# Recognition of an Acidic, Tyrosine-Rich Surface by a Helical Minibinder

The target is a DUF1963 domain-containing protein from Vibrio; the chain used here may be one domain of a longer protein. The binder is a minibinder of 94 residues, built from helices joined by short loops.

Target sequence: MNKLVNLVNKRMNMSIVHKVTSNESSEYTGVMFGGVLPDSMGKFHNPAGDELLLIASIDGDKINETLSKELFPKGRVFSILSTYSDNDYFLDDISFFGGEDELDYIKSGFTKVIASNSDEFSLSNGINAEVNSVDLPEDAFPAFSFISDNIPNGLIGFEKLLDEYYFVAQFYSNDIPVKNGEAFYLSDANGYLFIKRDISNSSDAGLFFVQSA

Starting binder sequence: MSEIEKFLEFLREYLKDAPIEKNFEEKIEVFEEKAKEFGLEDQEEFKEAFKKAFEIIQKWLEKKGNPSDERVRRALKDQFIGEFRRRFDELKKR

The two are predicted to dock like this:
Amino acid sequence: MNKLVNLVNKRMNMSIVHKVTSNESSEYTGVMFGGVLPDSMGKFHNPAGDELLLIASIDGDKINETLSKELFPKGRVFSILSTYSDNDYFLDDISFFGGEDELDYIKSGFTKVIASNSDEFSLSNGINAEVNSVDLPEDAFPAFSFISDNIPNGLIGFEKLLDEYYFVAQFYSNDIPVKNGEAFYLSDANGYLFIKRDISNSSDAGLFFVQSA
Amino acid sequence: MSEIEKFLEFLREYLKDAPIEKNFEEKIEVFEEKAKEFGLEDQEEFKEAFKKAFEIIQKWLEKKGNPSDERVRRALKDQFIGEFRRRFDELKKR
Repeated sequence: MNKLVNLVNKRMNMSIVHKVTSNESSEYTGVMFGGVLPDSMGKFHNPAGDELLLIASIDGDKINETLSKELFPKGRVFSILSTYSDNDYFLDDISFFGGEDELDYIKSGFTKVIASNSDEFSLSNGINAEVNSVDLPEDAFPAFSFISDNIPNGLIGFEKLLDEYYFVAQFYSNDIPVKNGEAFYLSDANGYLFIKRDISNSSDAGLFFVQSA
Repeated sequence: MSEIEKFLEFLREYLKDAPIEKNFEEKIEVFEEKAKEFGLEDQEEFKEAFKKAFEIIQKWLEKKGNPSDERVRRALKDQFIGEFRRRFDELKKR
């Protein structure tokens, strides 16, 4: 049974997006950067044995309310995990531009998207984020994080993903936290979040990858 | 714009035209000349951050050889510049 199979992402109609901006003083809006996963969820490692970094979490119900749209499945919080290293080059391992080998790498666990029940999920030590509407011209290439069901202009190679997944968010790399509260600083690279249309495994709830400009 | 921000902008522009390849070590003279121009060459935070970011990329090139894909070259640039900026900012907070 599919609940969100009919959601269709379109590239051509980017007019209103919901900009996501970190702000420690903000109330919780449903988006939090960083933080620590509950101990009950355990740890996640990539195929090279490295522990994944929690990038962000999205409370689908809270964001759906803000958008007045059922973009996320009900009752779920989505945690986005990624490979990161300050000692080794890793960006290739989390990059996807449409290639089958790249997709196999991502799916093997260099990133992960995990769905949790919202009434069982708790997060600590994260950074709250503001969520605000922004009107974008059709030809914009936004250098900020945002939630939208429209495909941003800079994202390429995604068409074959749409059978299994749908787009929900862009994460501008300078907004993505790493160690000590610093950002990724990947020189305008963007992370892209897709949600799986049929989530049968909570630890395989979506796809996250990066594209260099 | 601060001197470090000018240097980062230089790196972004330069590495577009002279991509990261096996001869990356040869670019050190260019980086040193530009750092001197911006008054950065004697700052310990600059030297330590640059060395660390450079070593990450150089280690990969030594192991994997010359990148054959333009997308890999852009990704190498992004991580180099990003790691340098992150480490420089971290060290400056001390």

The site on the target combines negative charge with aromatic surface. Asp86, Asp88, Asp92, Asp93 and Asp188 supply the charge; Tyr84, Tyr89, Phe97, Tyr105, Tyr172 and Tyr185 supply the rings. Much of it is loop, with exposed backbone that can hydrogen-bond.

The starting binder meets this site mainly with helices 3 and 4. On helix 3, Ile56 and Trp60 pack against the target's Tyr89, while Lys59 pairs with Asp88. On helix 4, Ala75, Leu76, Asp78, Gln79 and Arg86 all touch the target. Arg12 of helix 1 forms a salt bridge with the target's Asp188.

Structures and outcomes alike are computed, the outcomes resting on a model's own judgement of each interface; nothing here has been measured. Each candidate is compared with the parent, the best design so far.

## Asp89Glu

Asp89Glu likely makes the binder a much looser one than the parent, which is retained. Binder residue 89 lies in the loop after helix 4, and its aspartate has no lasting contact with the target. The model finds no reliable placement for the variant. Glutamate keeps the charge and is only slightly longer, so the contacts do not explain so large a predicted loss.

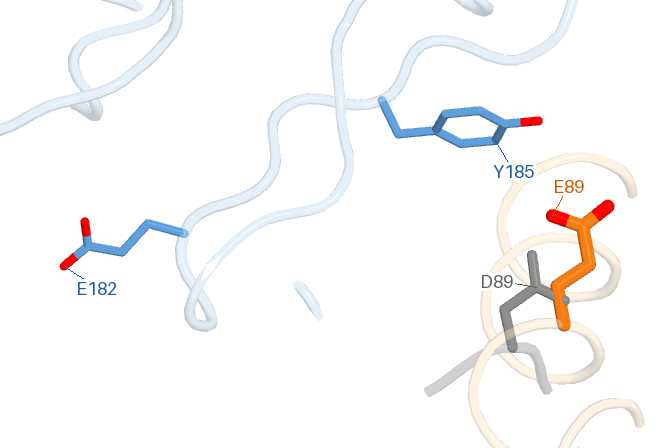
Asp89Glu on the binder, with the old side chain in gray, the new one in orange and the target's Glu182 and Tyr185 in blue. Throughout, dashed lines are the polar contacts of just the one model drawn; the text counts only contacts that most of the models share.

## Ile56Leu with Asp78Ser

It is the Ile56Leu, Asp78Ser variant whose binding is assessed here, and that binding is predicted to be weaker than the parent's. The parent stands. Ile56, on helix 3, packs on the target's Asn87, Asp88 and Tyr89; Asp78, on helix 4, packs on Ser187 and hydrogen-bonds to Ser212. Leucine is still hydrophobic and serine still polar, but serine loses the charge. The variant's pose is uncertain, and the two effects cannot be separated.

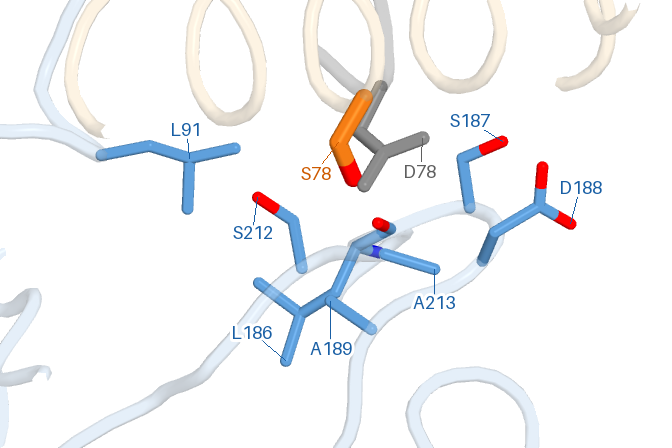
Asp78Ser on the binder, near the target's Leu91, Leu186, Ser187, Asp188, Ala189, Ser212 and Ala213.

## Pro19Asp with Asp42Asn

In the Pro19Asp, Asp42Asn variant, the interaction with the target is expected to be greatly weakened, so neither substitution is kept. Both residues sit in binder loops away from the interface, and neither steadily touches the target. Any effect is probably indirect, perhaps through the binder's own fold, since proline is unusually rigid. With no dependable pose and two simultaneous changes, that remains a guess.

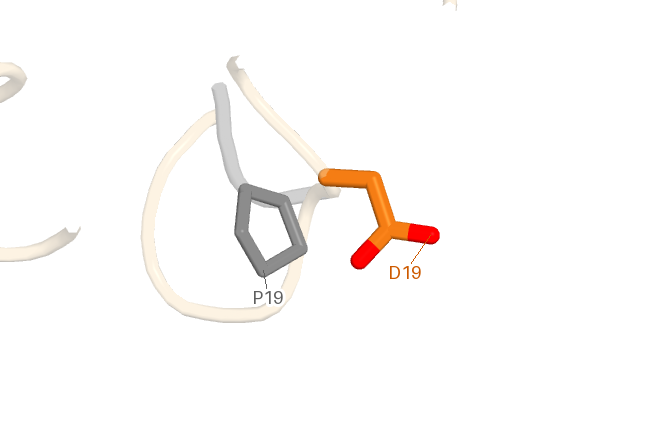
Pro19Asp, laid onto the earlier design's pose, with no target residue close enough to be drawn.

## Gly82Asp with Glu90Lys

Gly82Asp and Glu90Lys versus the parent, in predicted binding: a large advantage to the parent, which remains in place. Gly82, on helix 4, only grazes the target's Tyr185, and Glu90, in the loop beyond, only grazes Asn180. The variant has no trustworthy pose. Glycine has no side chain, so aspartate adds bulk close to the target, a possible cause of the loss. The reversed charge at position 90 may also contribute.

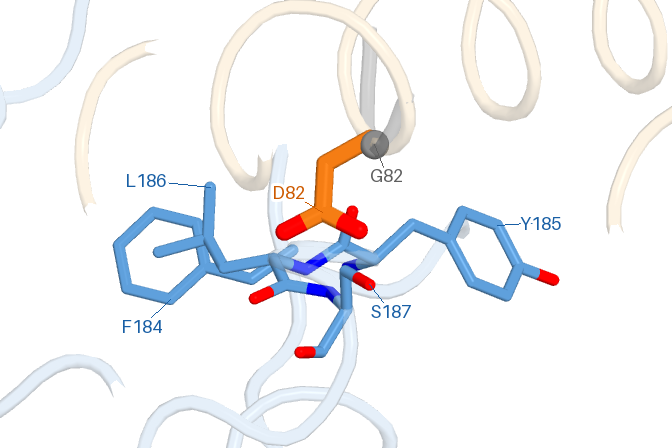
Gly82Asp, laid onto the earlier design's pose, near the target's Phe184, Tyr185, Leu186 and Ser187.

## Ile56Thr

Ile56Thr likely makes the binder far looser than the parent, and the isoleucine stays. In the parent, this helix 3 residue packs on the target's Asn87, Asp88 and Tyr89. Threonine is smaller and more polar, so it probably offers less hydrophobic surface to Tyr89. No contacts can be assigned to it with confidence, but as the only change, it carries the whole predicted loss.

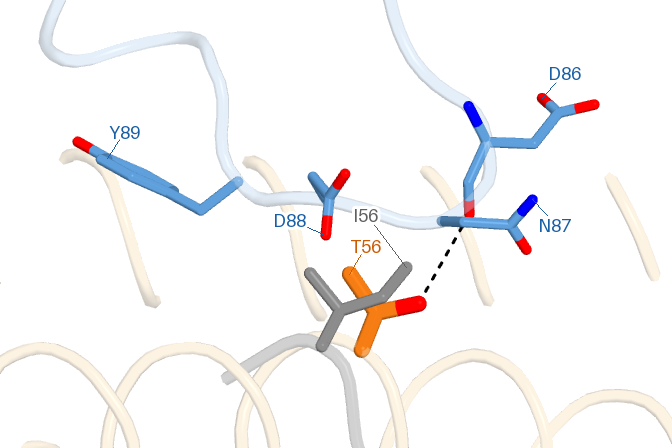
Ile56Thr on the binder, near the target's Asp86, Asn87, Asp88 and Tyr89.

## Ile81Trp with Asp89Thr

It is the Ile81Trp, Asp89Thr variant whose binding is assessed here, and that binding is predicted to be much weaker than the parent's. The parent is unchanged. Ile81, on helix 4, lies lightly against the target's Ser187, while Asp89, in the following loop, has no steady contact. Tryptophan is much larger than isoleucine and may not fit where the two surfaces are already close. The pose is unresolved, and the loss could come from either change or both.

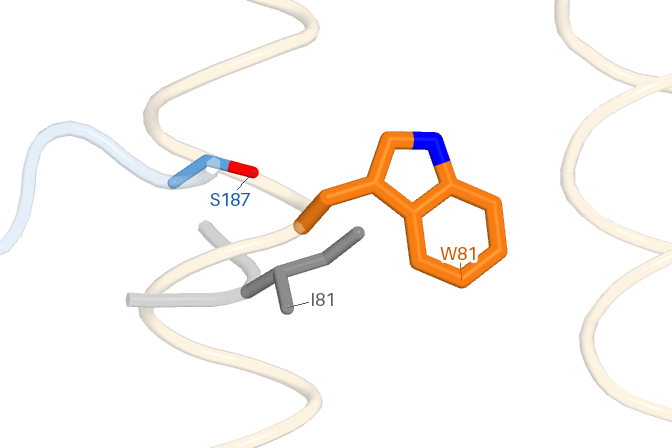
Ile81Trp on the binder, near the target's Ser187.

## Arg85Leu

In the Arg85Leu variant, the interaction with the target is predicted to be severely weakened, and the arginine is retained. On helix 4, Arg85 makes only slight contact with the target's Asn174 and Tyr185. Leucine has no polar group to offer this largely polar surroundings, which may count against it. Still, such modest contacts hardly account for so large a drop, and the model gives no firm pose to examine.

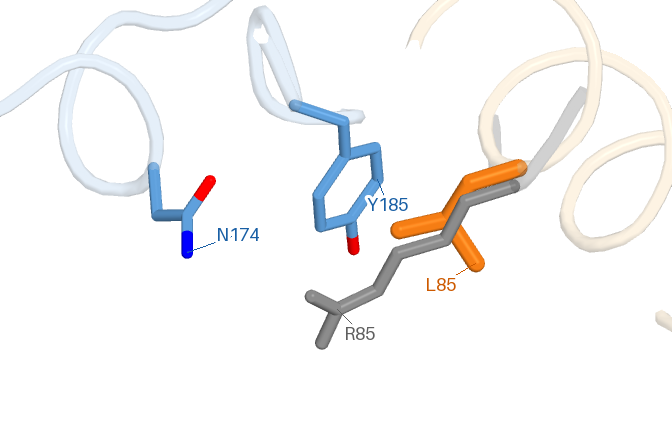
Arg85Leu, laid onto the earlier design's pose, near the target's Asn174 and Tyr185.

## Gly82Glu

Gly82Glu versus the parent, in predicted binding: a large advantage to the parent, which keeps its glycine. Here position 82 changes alone. The glycine sits on helix 4 just beside the target's Tyr185, and glutamate puts a long side chain where there was none. Crowding is the simplest inference, though without a settled pose it cannot be confirmed.

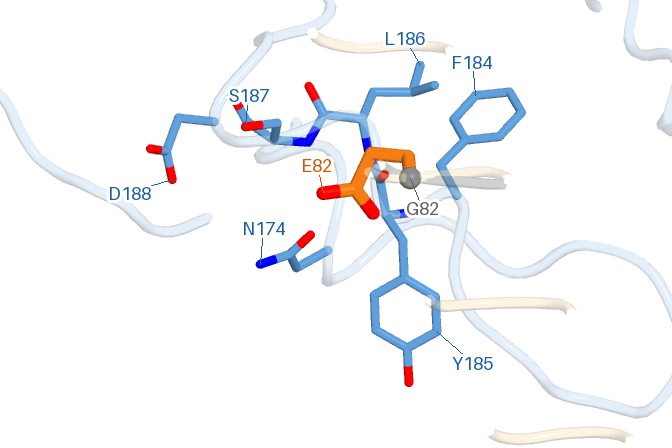
Gly82Glu, laid onto the earlier design's pose, near the target's Asn174, Phe184, Tyr185, Leu186, Ser187 and Asp188.

## Gln79Met with Arg86Ile

Gln79Met with Arg86Ile likely makes a looser binder than the parent, which is carried on unchanged. Both residues are on helix 4 and both are well engaged. Gln79 hydrogen-bonds to the target's backbone at Asp88, Phe90 and Leu91; Arg86 hydrogen-bonds to Tyr84 and forms a salt bridge with Asp86. Methionine and isoleucine cannot replace these polar and charged interactions, which plausibly explains the loss. The share due to each is unknown, and the new pose is unclear.

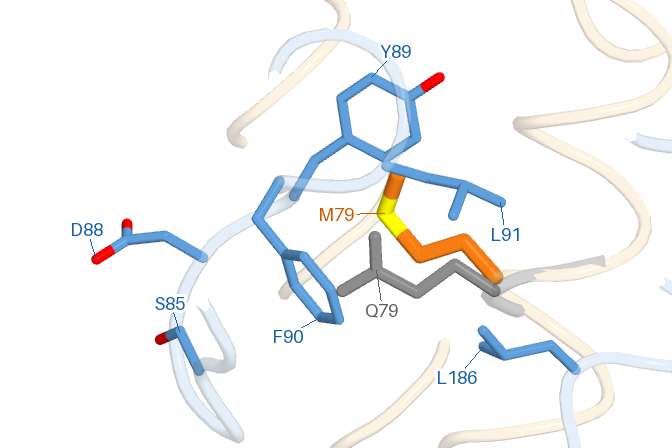
Gln79Met, laid onto the earlier design's pose, near the target's Ser85, Asp88, Tyr89, Phe90, Leu91 and Leu186.

## Gly82Glu with Asp89Glu

It is the Gly82Glu, Asp89Glu variant whose binding is assessed here, and that binding is predicted to be much weaker than the parent's. Neither glutamate is adopted. Each substitution is also predicted to be strongly unfavorable alone, and pairing them brings no rescue. At position 82 the added bulk beside the target's Tyr185 remains the likeliest problem; at position 89, which lacks steady contact, the reason stays open.

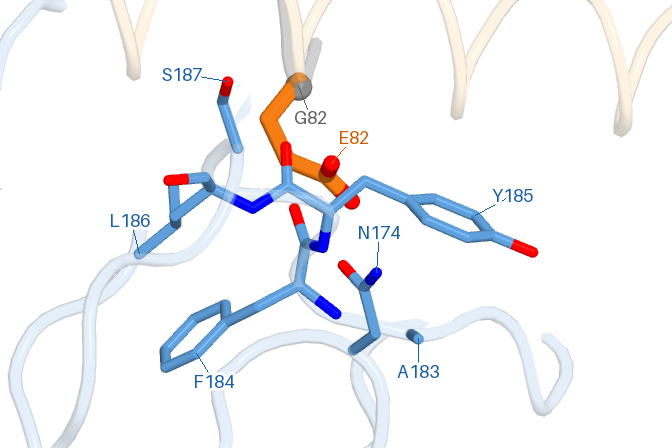
Gly82Glu, laid onto the earlier design's pose, near the target's Asn174, Ala183, Phe184, Tyr185, Leu186 and Ser187.

## Ala75Arg with Leu76Arg

In the Ala75Arg, Leu76Arg variant, the interaction with the target is expected to be greatly weakened, and the parent persists. These neighbors on helix 4 pack on the target's Leu91 and Tyr89 respectively. Two long, charged side chains replace two nonpolar ones, probably disturbing a close hydrophobic contact, despite the acidic residues nearby. The model reaches no secure pose, and the pair does not show which arginine matters more.

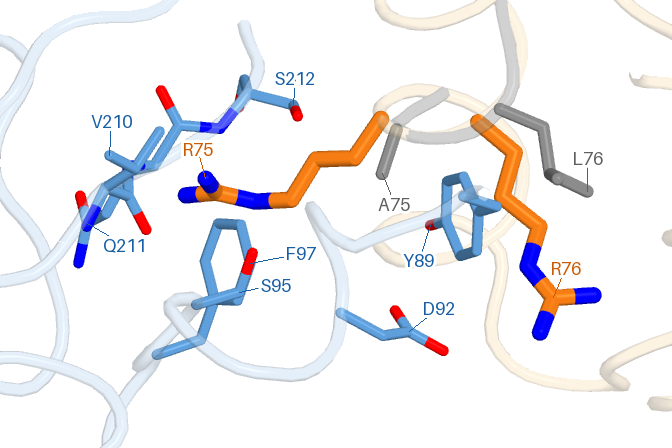
Ala75Arg and Leu76Arg, laid onto the earlier design's pose, near the target's Tyr89, Asp92, Ser95, Phe97, Val210, Gln211 and Ser212.

## Phe84Tyr

Phe84Tyr versus the parent, in predicted binding: a large advantage to the variant, which becomes the new parent. Residue 84 is on helix 4, yet neither phenylalanine nor tyrosine steadily touches the target. The change amounts to one added hydroxyl group, and its benefit must be indirect.

What does change is the modelled pose. Lys52 now hydrogen-bonds to the target's backbone at Asp86, Trp60 packs on Asp92, and Lys64 forms a salt bridge with Asp92. In exchange, Arg71 gives up Phe97 and Glu102, and Arg74 loses its hydrogen bond to the backbone of Ala213. The new contacts place more of helix 3 against the target's acidic surface, but how the hydroxyl favors this shift is not evident.

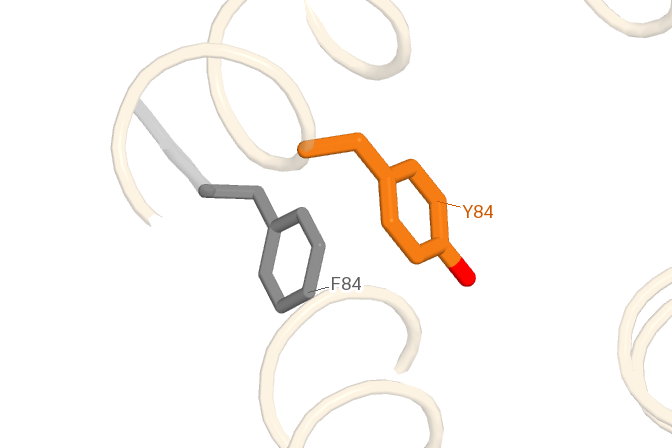
Phe84Tyr on the binder, with no target residue close enough to be drawn.

## Gly82Ser

Gly82Ser likely makes the binder much looser than the parent, which now carries Tyr84 and goes forward as it is. In the shifted pose, Gly82 lightly touches the target's Ser187. Serine is small and uncharged, so charge cannot be the general objection to substitution here. Lack of room for any side chain fits better, although the variant's own pose is not reliable.

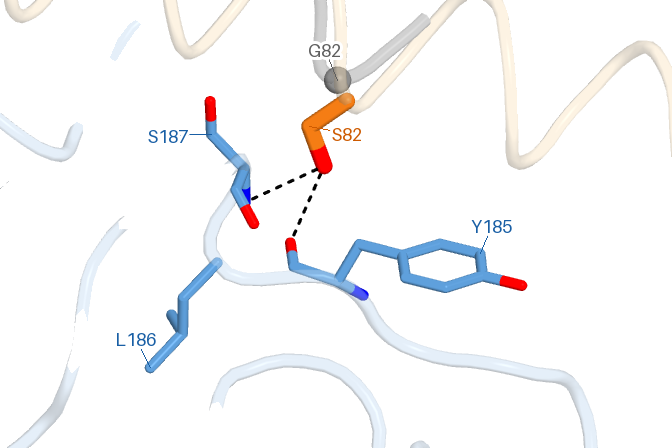
Gly82Ser on the binder, near the target's Tyr185, Leu186 and Ser187.

## Ala75Arg

It is the Ala75Arg variant whose binding is assessed here, and that binding is predicted to be much weaker than the parent's. The alanine remains. In the current pose it packs on the target's Tyr89. With Leu76 untouched, the arginine alone now accounts for a large predicted loss. Its size and charge probably suit this tight, nonpolar contact poorly, though no confident placement shows how.

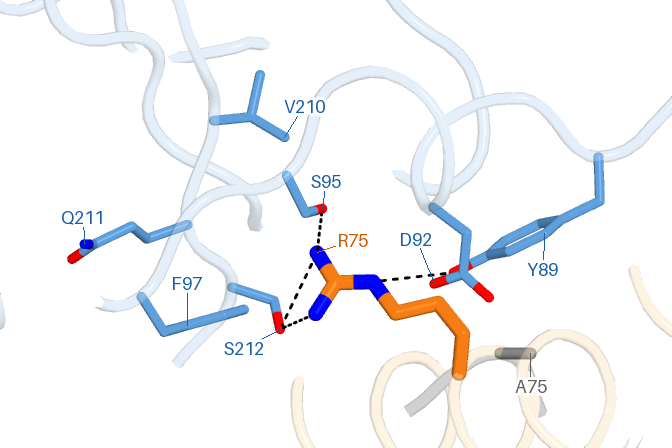
Ala75Arg on the binder, near the target's Tyr89, Asp92, Ser95, Phe97, Val210, Gln211 and Ser212.

## Ala75Asp with Arg85Lys

In the Ala75Asp, Arg85Lys variant, the interaction with the target is predicted to be severely weakened, so both parent residues stay. Ala75 packs on the target's Tyr89, and Arg85 now forms a salt bridge with Asp188. Lysine keeps the positive charge, whereas aspartate puts a negative one into a nonpolar contact near an acidic surface. That makes aspartate the likelier culprit, but the test does not isolate it, and the pose is undetermined.

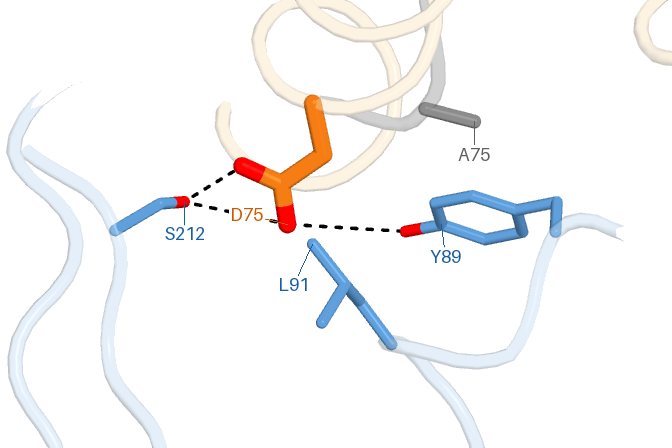
Ala75Asp on the binder, near the target's Tyr89, Leu91 and Ser212.

## Asn23Ser with Arg85Tyr

Asn23Ser and Arg85Tyr versus the parent, in predicted binding: an advantage to the variant, and both substitutions are carried forward. Residue 23 lies in a binder loop and has no steady contact with the target before or after. At position 85, the salt bridge with the target's Asp188 disappears, and the new tyrosine packs on Tyr185. Contact between the two aromatic rings may more than repay the lost charge pair. Since the changes arrive together, Asn23Ser may also play a part.

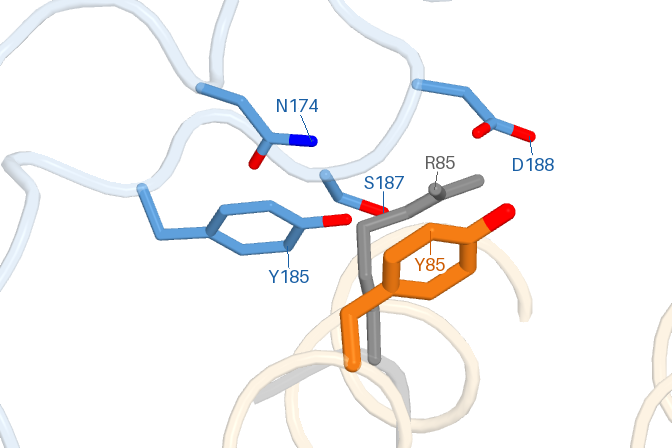
Arg85Tyr on the binder, near the target's Asn174, Tyr185, Ser187 and Asp188.

## Lys52His

Lys52His likely makes the binder far looser than the parent, which keeps its lysine. On helix 3, Lys52 hydrogen-bonds to the target's backbone at Asp86. Histidine is shorter and mostly uncharged near neutral pH, so it is probably less able to reach this acidic stretch and less attracted to it. The variant's pose is too uncertain to show what replaces the lost contact.

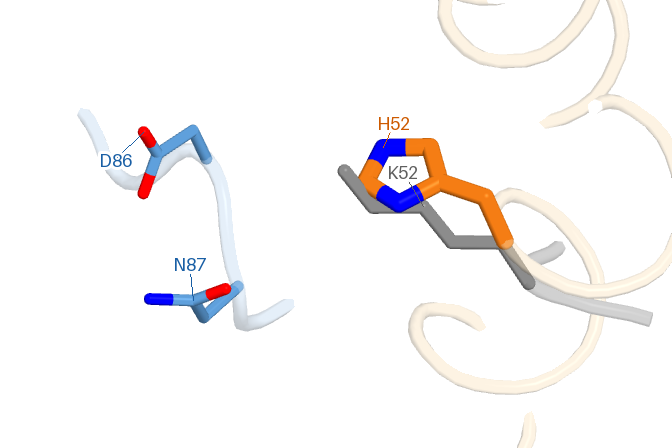
Lys52His on the binder, near the target's Asp86 and Asn87.

## Ala53Gln with Ile81Val

It is the Ala53Gln, Ile81Val variant whose binding is assessed here, and that binding is predicted to be weaker than the parent's. Neither change is kept. Ala53, on helix 3, has no steady target contact, and glutamine gains none. On helix 4, Ile81 packs on the target's Asp188, a contact the smaller valine loses. Lys52 and Lys59 also lose their hydrogen bonds to the target's backbone at Asp86 and Asn87. These losses fit the weaker prediction, but do not show which substitution causes them.

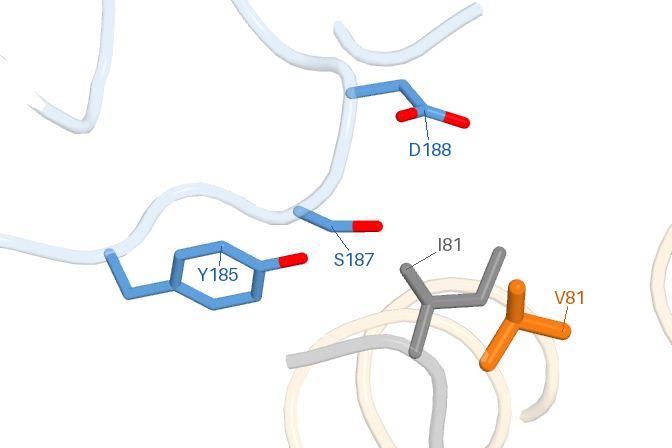
Ile81Val on the binder, near the target's Tyr185, Ser187 and Asp188.

## The Best Design

The best design overall is the last parent, which differs from the starting binder by Phe84Tyr, Asn23Ser and Arg85Tyr. It is predicted to bind far better than the start, with a confidently modelled interface.

Final binder sequence: MSEIEKFLEFLREYLKDAPIEKSFEEKIEVFEEKAKEFGLEDQEEFKEAFKKAFEIIQKWLEKKGNPSDERVRRALKDQFIGEYYRRFDELKKR

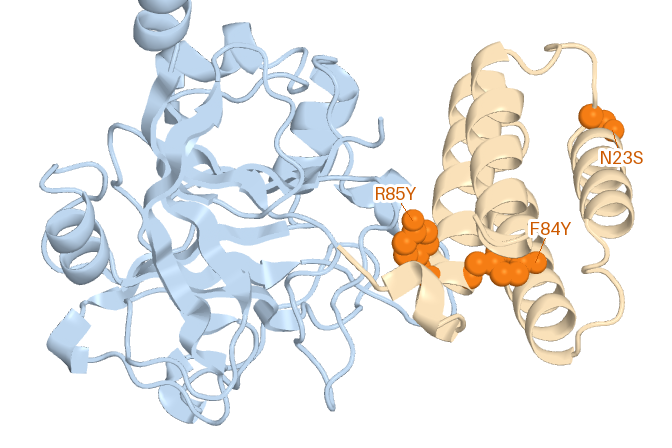
The whole final complex, with the target in pale blue, the binder in pale orange and the side chains that differ from the start as orange spheres.

## What This Target Wants from a Binder

The predictions favor a helix 3 that brings both positive charge and hydrophobic surface. In the final model, Lys52 and Lys59 hydrogen-bond to the target's backbone at Asp86 and Asn87, and Lys59 and Lys64 form salt bridges with Asp88 and Asp93. Between them, Ile56 and Trp60 pack on Tyr89. Position 56 favors isoleucine: threonine is strongly disfavored alone, while leucine is tested only alongside Asp78Ser. Position 52 favors lysine over histidine.

Helix 4 needs a close, varied fit. Position 75 calls for something small and nonpolar against Tyr89; arginine fails there in isolation, and aspartate fares badly in combination. Position 82 favors glycine, since aspartate, glutamate and serine all coincide with large predicted losses, two of them when tested alone. Isoleucine is the safer choice at position 81, though both alternatives come with a second change. Asp78 is worth keeping for its contacts with Tyr89, Ser187 and Ser212, with its own contribution still unisolated.

At position 85, tyrosine against the target's Tyr185 looks favorable, with the caveat that Asn23Ser accompanies it; leucine does not. Arg12 and Arg71 complete the charge pairing, with Asp188 and Asp92.

Avoid bulk at the tightest points of helix 4, and avoid trading away polar or hydrophobic groups already in use. Residues without target contact also deserve care: Phe84Tyr brings a large predicted gain and Asp89Glu a large predicted loss, and direct contacts explain neither.